# Mutating a minibinder against a Pseudomonas diguanylate cyclase

The target was a GAF domain protein-diguanylate cyclase from Pseudomonas.

Target sequence: MRFSNTHADNPLITRAESCAIAEIEATASTLQLVSRLTQMRFVSIAKFTESDWVACAVYDAVHFGIAPGDTFALESSLCNAMRFDHKTLVIPRLSQDPKYHDHPNVGLYGFESYVAIPIFFSNGTLFGSLCAIDSQPALLDDPDVISTLEIIAKLIGLIFSMHINQQDHAS

Starting binder sequence: MKKRRRLSDEKRLEIYEELLELMFDLLHRLGDLFYFDGGEDLEKYFAPLLKLYRFYRRYKRKYRR

Folding the sequences together gives this model.
């Protein structure tokens, strides 16, 4: 019942992408399961455009106030490098991370743990990321947790690819 | 300053059972909604599920023992 028309009206999110997001949200509490597995209270599926990080789906139990459709400058985000290296980013404690402890998001939003897993279309191009964030450190030393998130991100990418292929055939 | 506790094996098993249920439901719905007529490699869907199933089996074995 609760499909937000925000995705359908957002110029940065296509109709095929909106349908795929709705399918993911309608099937199960995928983001809540990611939150339970990681013990991180913010989870999102984000689309990367050339310039923007676009919140496509959000589970926000930490109350950062980010909602579906919200956009942020990708260049200034913690996961900006993913556009180029396509690598999973795992930061269990930002305040002690030698590369990111001075990142503006740490002071500005109070992020302390950050995970971003790339989501690829089935043809290998980058859609965006499966992102988990918390204001507390996260216990992320179990490689099964990160591997599970990568599996989830792969399935999300396949769902997106199928909806995009379906839209191409229907048009 | 409370430290987060590591998830127990019982809670991990519960989560993996729910993930498997979710993934099978997704595959069933995709099969109903999208006719797999030639553009997609079926292995792409089963390989991730098989890996997830192996994690589930590992935790189930540990929990029962």
């Amino acid at each position: 019942m609760r499909f937000s028309n925000t995705h359908a009206d957002n110029p940065l999110i296509t109709r095929a992408e909106s349908c795929a997001i709705a399918e993911i949200e309608a099937t199960a509490s995928t983001l809540q399961l990611v939150s339970r597995l990681t013990q991180m209270r913010f989870v999102s599926i984000a689309k990367f455009t050339e310039s923007d990080w676009v919140a496509c789906a959000v589970y926000d139990a930490v109350h950062f106030g980010i909602a579906p459709g919200d956009t942020f400058a990708l260049e200034s985000s913690l996961c900006n490098a993913m556009r180029f290296d396509h690598k999973t980013l795992v930061i269990p404690r930002l305040s002690q991370d030698p590369k990111y402890h001075d990142h503006p998001n740490v002071g500005l939003y109070g992020f302390e743990s950050y995970v971003a897993i790339p989501i690829f279309f089935s043809n290998g191009t980058l859609f965006g990321s499966l992102c988990a964030i918390d204001s507390q450190p996260a216990l992320l030393d179990d490689p099964d947790v990160i591997s599970t998130l990568e599996i989830i991100a792969k399935l999300i990418g396949l769902i997106f690819s199928m909806h995009i292929n379906q839209q191409d055939h229907a048009s | 300053m409370k430290k987060r506790r590591r998830l127990s094996d019982e809670k991990r098993l519960e989560i993996y059972e729910e993930l498997l249920e979710l993934m099978f439901d997704l595959l069933h719905r995709l099969g109903d909604l999208f006719y797999f007529d030639g553009g997609e490699d079926l292995e792409k869907y089963f390989a991730p599920l098989l890996k997830l199933y192996r994690f589930y089996r590992r935790y189930k074995r540990k929990y029962r023992r």

All structures here were predicted, and every verdict on binding was computed from their interfaces rather than measured.

1. The first candidate, Y63A, came out ahead of the starting design in the prediction. The model had been unable to place the starting binder reliably, but it settled on a pose once this tyrosine near the end of the binder's second helix became alanine. A63 had no consistent partner on the target, so contacts did not explain the gain. This candidate became the current lead.

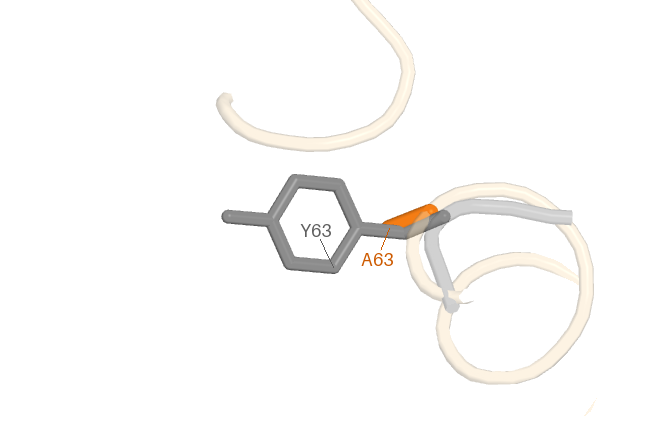
Y63A, with no target residue near enough to draw; close-ups show the old side chain in gray, the new one in orange and target residues in blue. Each close-up shows one of several predicted models, with close polar atoms joined by dashes; the text goes by what most predictions agree on, which may be fewer bonds.

2. Y59H, also in the second helix, was disfavored by the calculation. The binder's Y59 had formed a hydrogen bond with target D144, and with histidine in its place the pose became uncertain. Histidine can donate a hydrogen bond too, but it is shorter and may not have reached the carboxylate. The current lead kept its tyrosine.

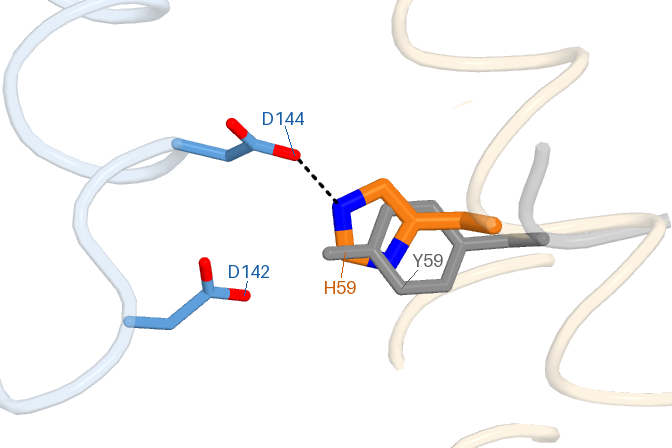
Y59H, shown with target D142 and D144.

3. With Y16L, the binder was much less likely to bind, by the model. Y16, in the first helix, had rested against target L37 and T148 and formed a hydrogen bond with T148. The leucine candidate had no dependable pose and was dropped. Leucine is hydrophobic but lacks both the ring and the hydroxyl, which suggested that nonpolar bulk alone was not enough here.

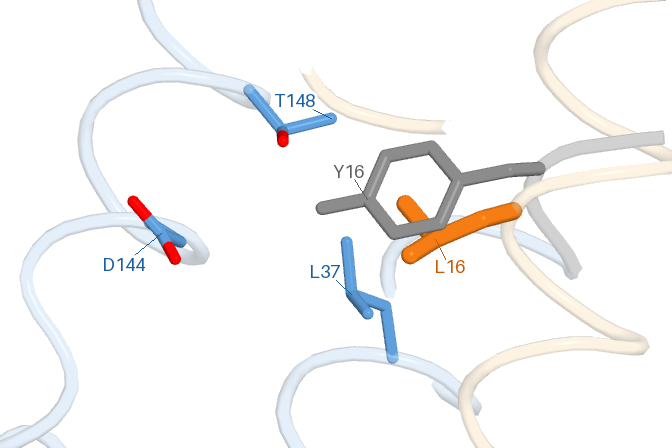
Y16L beside target L37, D144 and T148.

4. R4Y was predicted to be neutral. From the binder's N-terminal loop, R4 had made a salt bridge with target D134, hydrogen bonds to Q136 and the backbone of Q39 and P137, and contact with L139. Tyrosine merely lay against target P137. Arginine had also been close to the like charge of target R41, so relief of that repulsion may have offset the lost bonds. The current lead was unchanged.

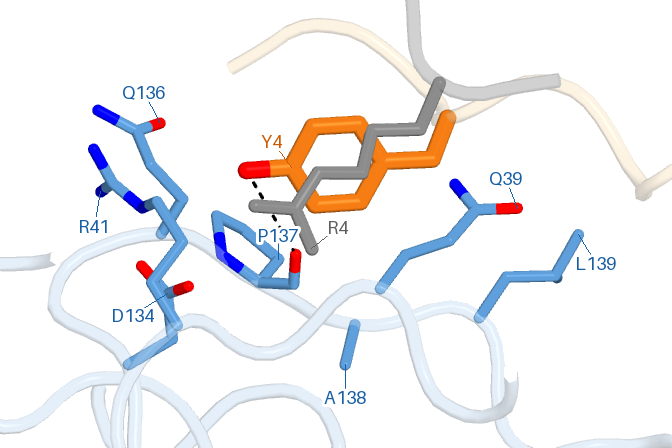
R4Y among target Q39, R41, D134, Q136, P137, A138 and L139.

5. The D41L candidate outperformed the current lead in silico. The aspartate, in the binder's second helix, had made no lasting contact with the target. Leucine settled against target M162, while the binder's Y45 lost its contact with that residue. A hydrocarbon side chain probably suited the nonpolar methionine better than a carboxylate, which prefers to stay in water. D41L was carried forward.

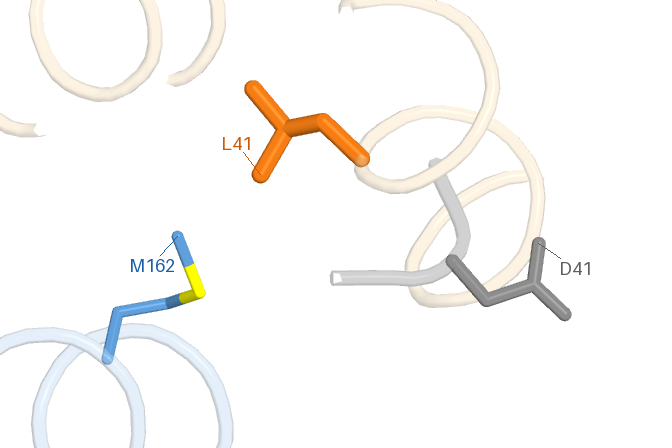
D41L near target M162, with the old binder overlaid on the new pose.

6. L26A, in the first helix, was predicted to be beneficial. The leucine had pressed against target E23 and I159, which alanine only grazed. Elsewhere, binder L33 and F36 gained contact with target Q166, and binder L41 with target S161. Binder Y16, F34 and F36 moved off target L37, Q166 and M162, respectively. Removing bulk may have let the binder seat itself more comfortably, and L26A joined the current lead.

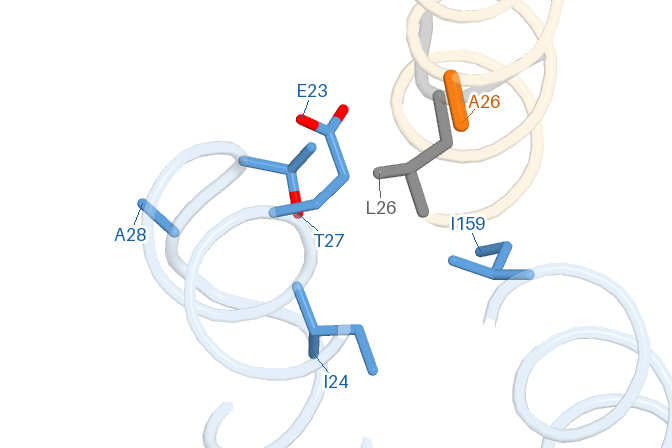
L26A with target E23, I24, T27, A28 and I159.

7. Made together, E18F and L52F came out behind in the prediction. In the first helix, phenylalanine at 18 preserved the contact with target L33 but gave up the glutamate's salt bridge to target R36. In the second, F52 leaned on target T148 and I151, which leucine had hardly reached. Binder Y16 regained target L37 but lost its hydrogen bond to T148, and binder K51 left target I151. Binder L41 and L42 gained contacts while F36 lost its hold on target Q166. The added packing may not have repaid the lost polar bonds, though neither mutation could be blamed separately. Both were discarded.

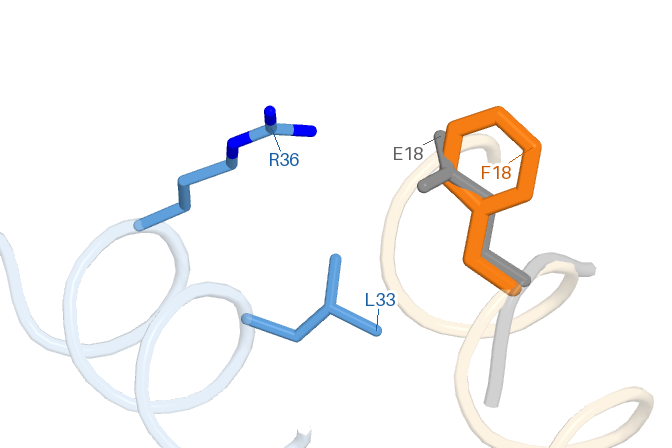
E18F next to target L33 and R36.

8. The calculation disfavored the pair L19I and L33Y, both in the first helix. Isoleucine at 19 still met target I152 but no longer reached target L33. The binder's own L33 had touched target M162, H163 and Q166; tyrosine kept M162 and turned to N165, with which it formed a hydrogen bond. Binder Y16, L22 and M23 found new contacts, but R29, L30 and F34 lost theirs with target T27, I159 and M162, respectively. The helix appeared to have shifted, for which either mutation could have been responsible. Neither was kept.

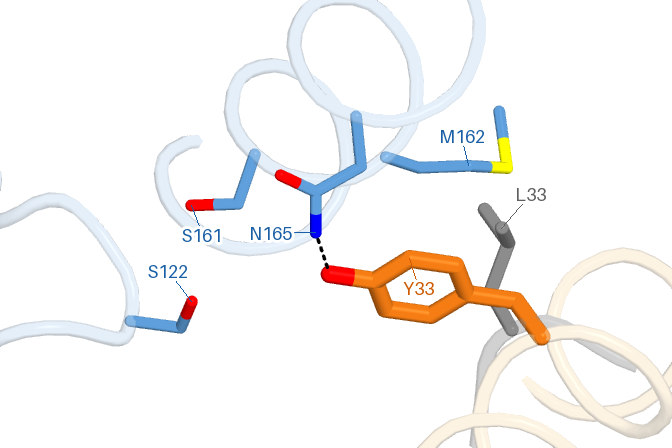
L33Y with target S122, S161, M162 and N165, the old binder superimposed on the new pose.

9. A candidate combining R4K and L22V was more likely to bind, by the model. In the N-terminal loop, lysine retained the hydrogen bond to the backbone of target Q39 and formed a salt bridge with D134, which arginine had not been making in the current lead. It gave up target P137 and L139. In the first helix, the smaller valine touched target A28 in place of T27 and L33, and binder R29 gained contact with target E23. The charge pair, the reduced bulk or both may have helped. The two mutations went forward together.

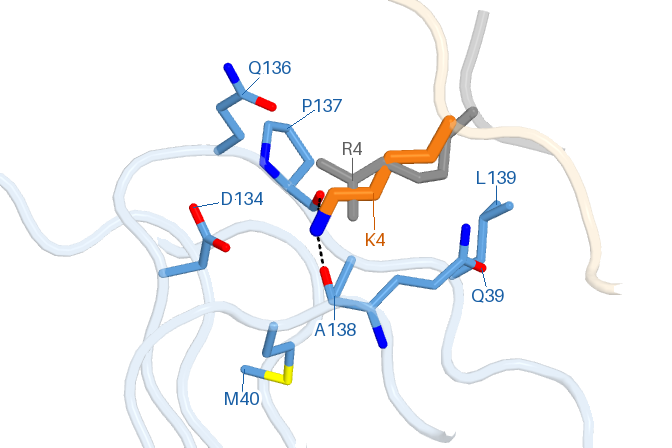
R4K among target Q39, M40, D134, Q136, P137, A138 and L139.

10. R6H made no appreciable difference to the prediction. This loop arginine had formed a salt bridge with target D141. Histidine made a hydrogen bond with the same aspartate and also lay against target L139. One set of interactions seemed to substitute for the other, so a full positive charge did not appear essential. The current lead retained R6.

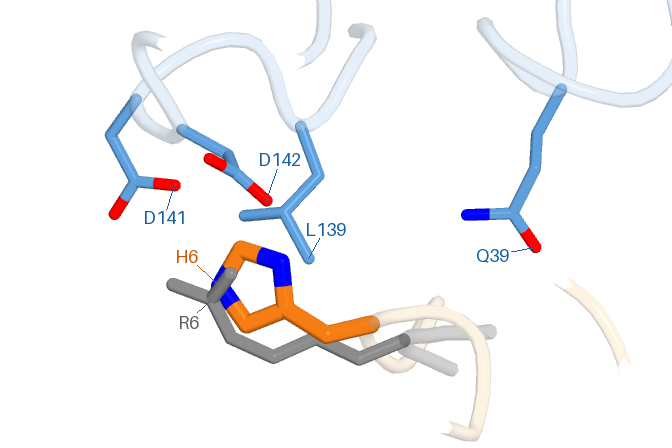
R6H with target Q39, L139, D141 and D142.

11. L33T underperformed the current lead in silico. The binder's leucine, in its first helix, had touched target Q166, whereas threonine found no regular partner. Binder L41 also came away from target S161 and M162, and binder K44 from target L158, although Y16, F34 and F36 picked up contacts. A short, polar, β-branched residue is less suited to a helix than leucine and may have unsettled this end of the interface. The mutation was set aside.

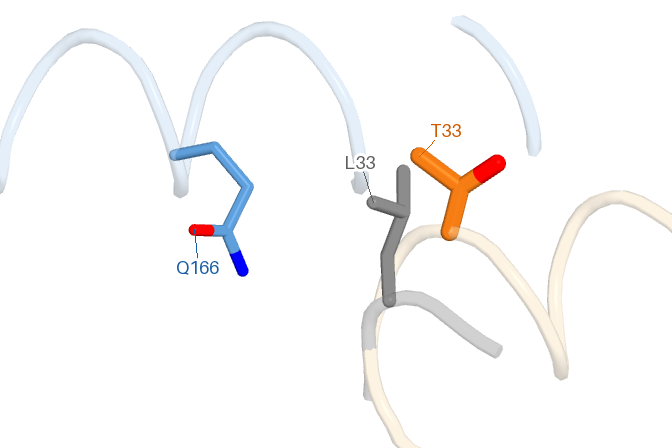
L33T near target Q166.

12. R58N, in the second helix, left the predicted binding about level with the current lead. The arginine had formed a salt bridge with target D144, which the shorter, uncharged asparagine only brushed. That bridge evidently added little, perhaps because water competes well for exposed charges. R58 stayed.

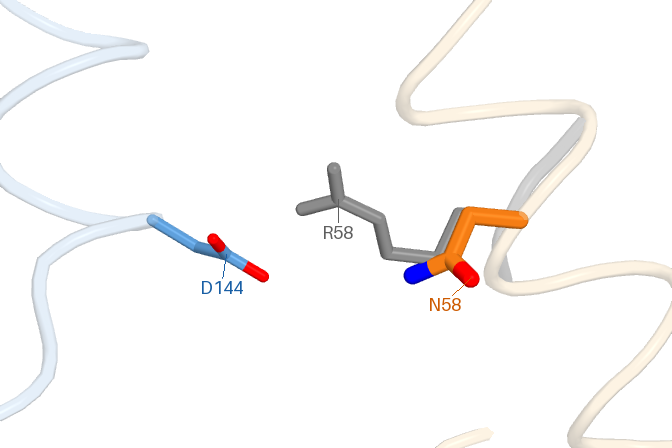
R58N beside target D144.

13. Y16T was predicted to be strongly deleterious. The binder's tyrosine had both lain against target T148 and formed a hydrogen bond with it, and the threonine candidate could not be positioned with confidence. Threonine has a hydroxyl but holds it close to the backbone. Together with Y16L, this suggested that the site needed tyrosine's reach and ring, probably along with its polar tip. Y16 was retained.

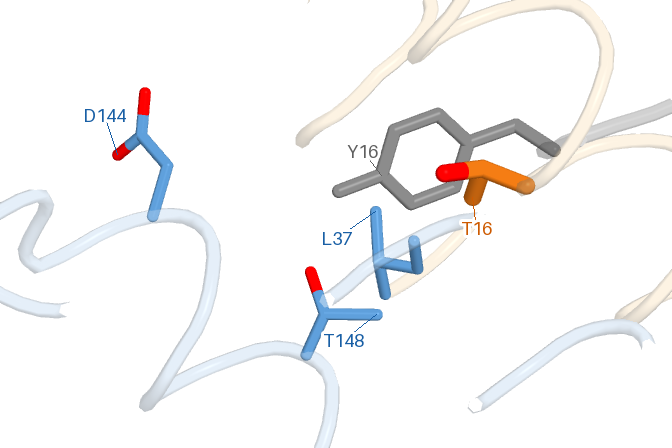
Y16T with target L37, D144 and T148.

14. Y59R came out far behind in the prediction. The binder's tyrosine had supplied packing and a hydrogen bond at target D144. Arginine might have paired with that aspartate, yet it made no stable contact. Distant contacts shifted too: binder L30 traded target H163 for L158, binder L33 and L41 lost target Q166 and S161, and binder M23 and F36 gained target I151 and M162. As with Y59H, the ability to donate a hydrogen bond did not seem to replace tyrosine's particular geometry. The candidate was dropped.

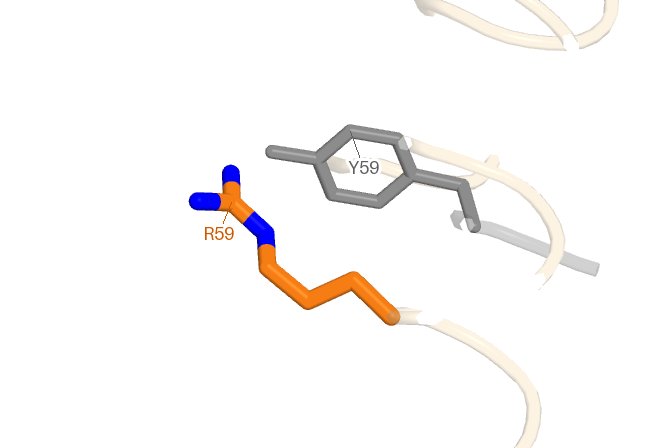
Y59R, with the old binder overlaid on the new pose and no target residue close enough to draw.

15. The charge reversal R29E made binding less likely, by the model. From the first helix, R29 had lain along target E23 and T27 and formed a salt bridge with E23. Glutamate put a negative charge beside that acidic residue, probably turning attraction into repulsion. Binder L33, L41 and K44 also lost contact with target Q166, S161 and L158, respectively. The current lead kept the arginine.

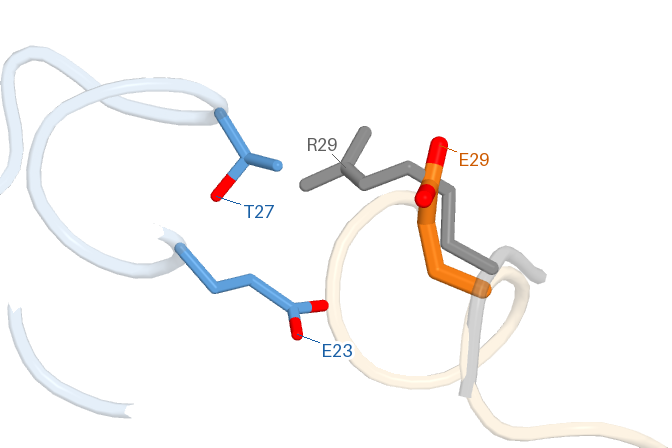
R29E alongside target E23 and T27.

16. V22Y was disfavored by the calculation. The binder's valine had fitted against target A28, while tyrosine met T27 instead. Binder L30 lost target I159 and H163, and binder Y45 lost target M162. The large ring may have propped the first helix away from the target, a reading consistent with the earlier gain when L22V arrived alongside R4K. Valine remained.

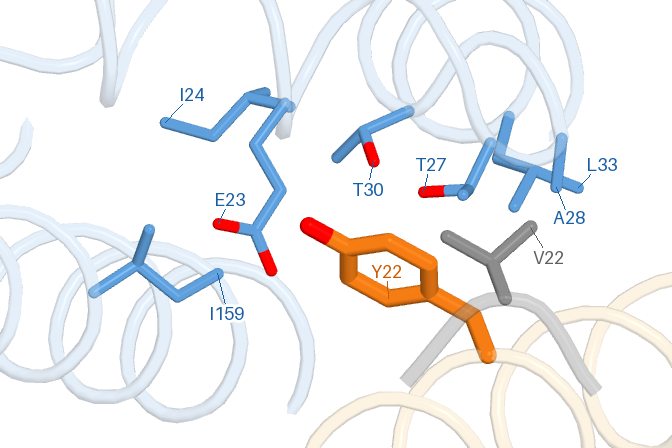
V22Y among target E23, I24, T27, A28, T30, L33 and I159.

17. M23F, in the first helix, outperformed the current lead in silico. Methionine had touched only target L155, whereas phenylalanine nestled among T30, I152, L155 and I159. Binder D25 and R29 gained hydrogen bonds to target T27 and binder A26 made contact with target E23, although binder L33 let go of Q166. The broad, rigid ring probably filled this mostly hydrophobic patch more completely than methionine had. The mutation was kept.

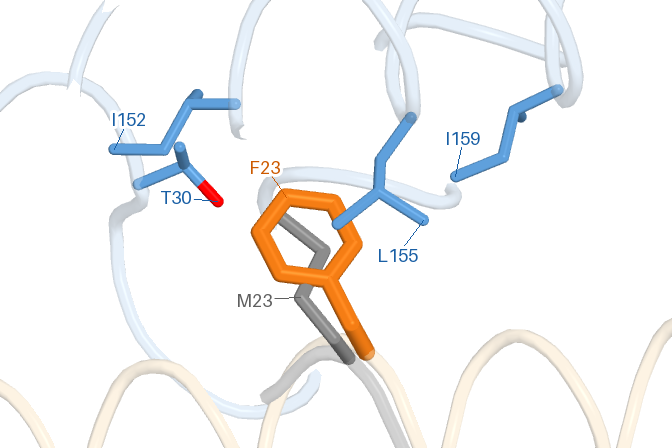
M23F with target T30, I152, L155 and I159.

The best design overall was this last candidate, carrying R4K, L22V, M23F, L26A, D41L and Y63A. It came out far ahead of the starting design in the prediction, and its interface was modelled with confidence.

Final binder sequence: MKKKRRLSDEKRLEIYEELLEVFFDALHRLGDLFYFDGGELLEKYFAPLLKLYRFYRRYKRKARR

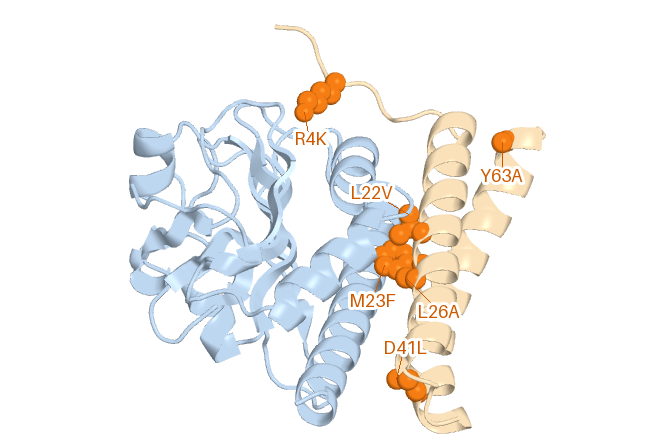
The final complex, with the target in pale blue, the binder in pale orange and side chains that differ from the start as orange spheres.

The predictions favored nonpolar coverage of the target's helical surface. Phenylalanine at binder position 23 suited the patch formed by target T30, I152, L155 and I159, and leucine at 41 suited target M162. Binder L19, L30, F34, F36, Y45, P48 and F55 extended that coverage in the final model. Near target E23 to A28, small side chains were favored: alanine at binder position 26 and valine at 22, though valine's gain was shared with R4K.

The calculation was most sensitive to the binder's tyrosines at 16 and 59, which provided packing and hydrogen bonds at target T148 and D144, respectively. It also preferred arginine to glutamate at binder position 29, facing target E23. Binder E18 paired with target R36, but was never tested alone. Binder positions 4, 6 and 58 were more forgiving, each giving up a salt bridge without a clear predicted cost.

The changes to avoid, by the model, were shorter side chains at binder position 16, histidine or arginine at 59, a bulky ring at 22, a negative charge at 29 and threonine at 33. The pairs E18F with L52F and L19I with L33Y were also disfavored.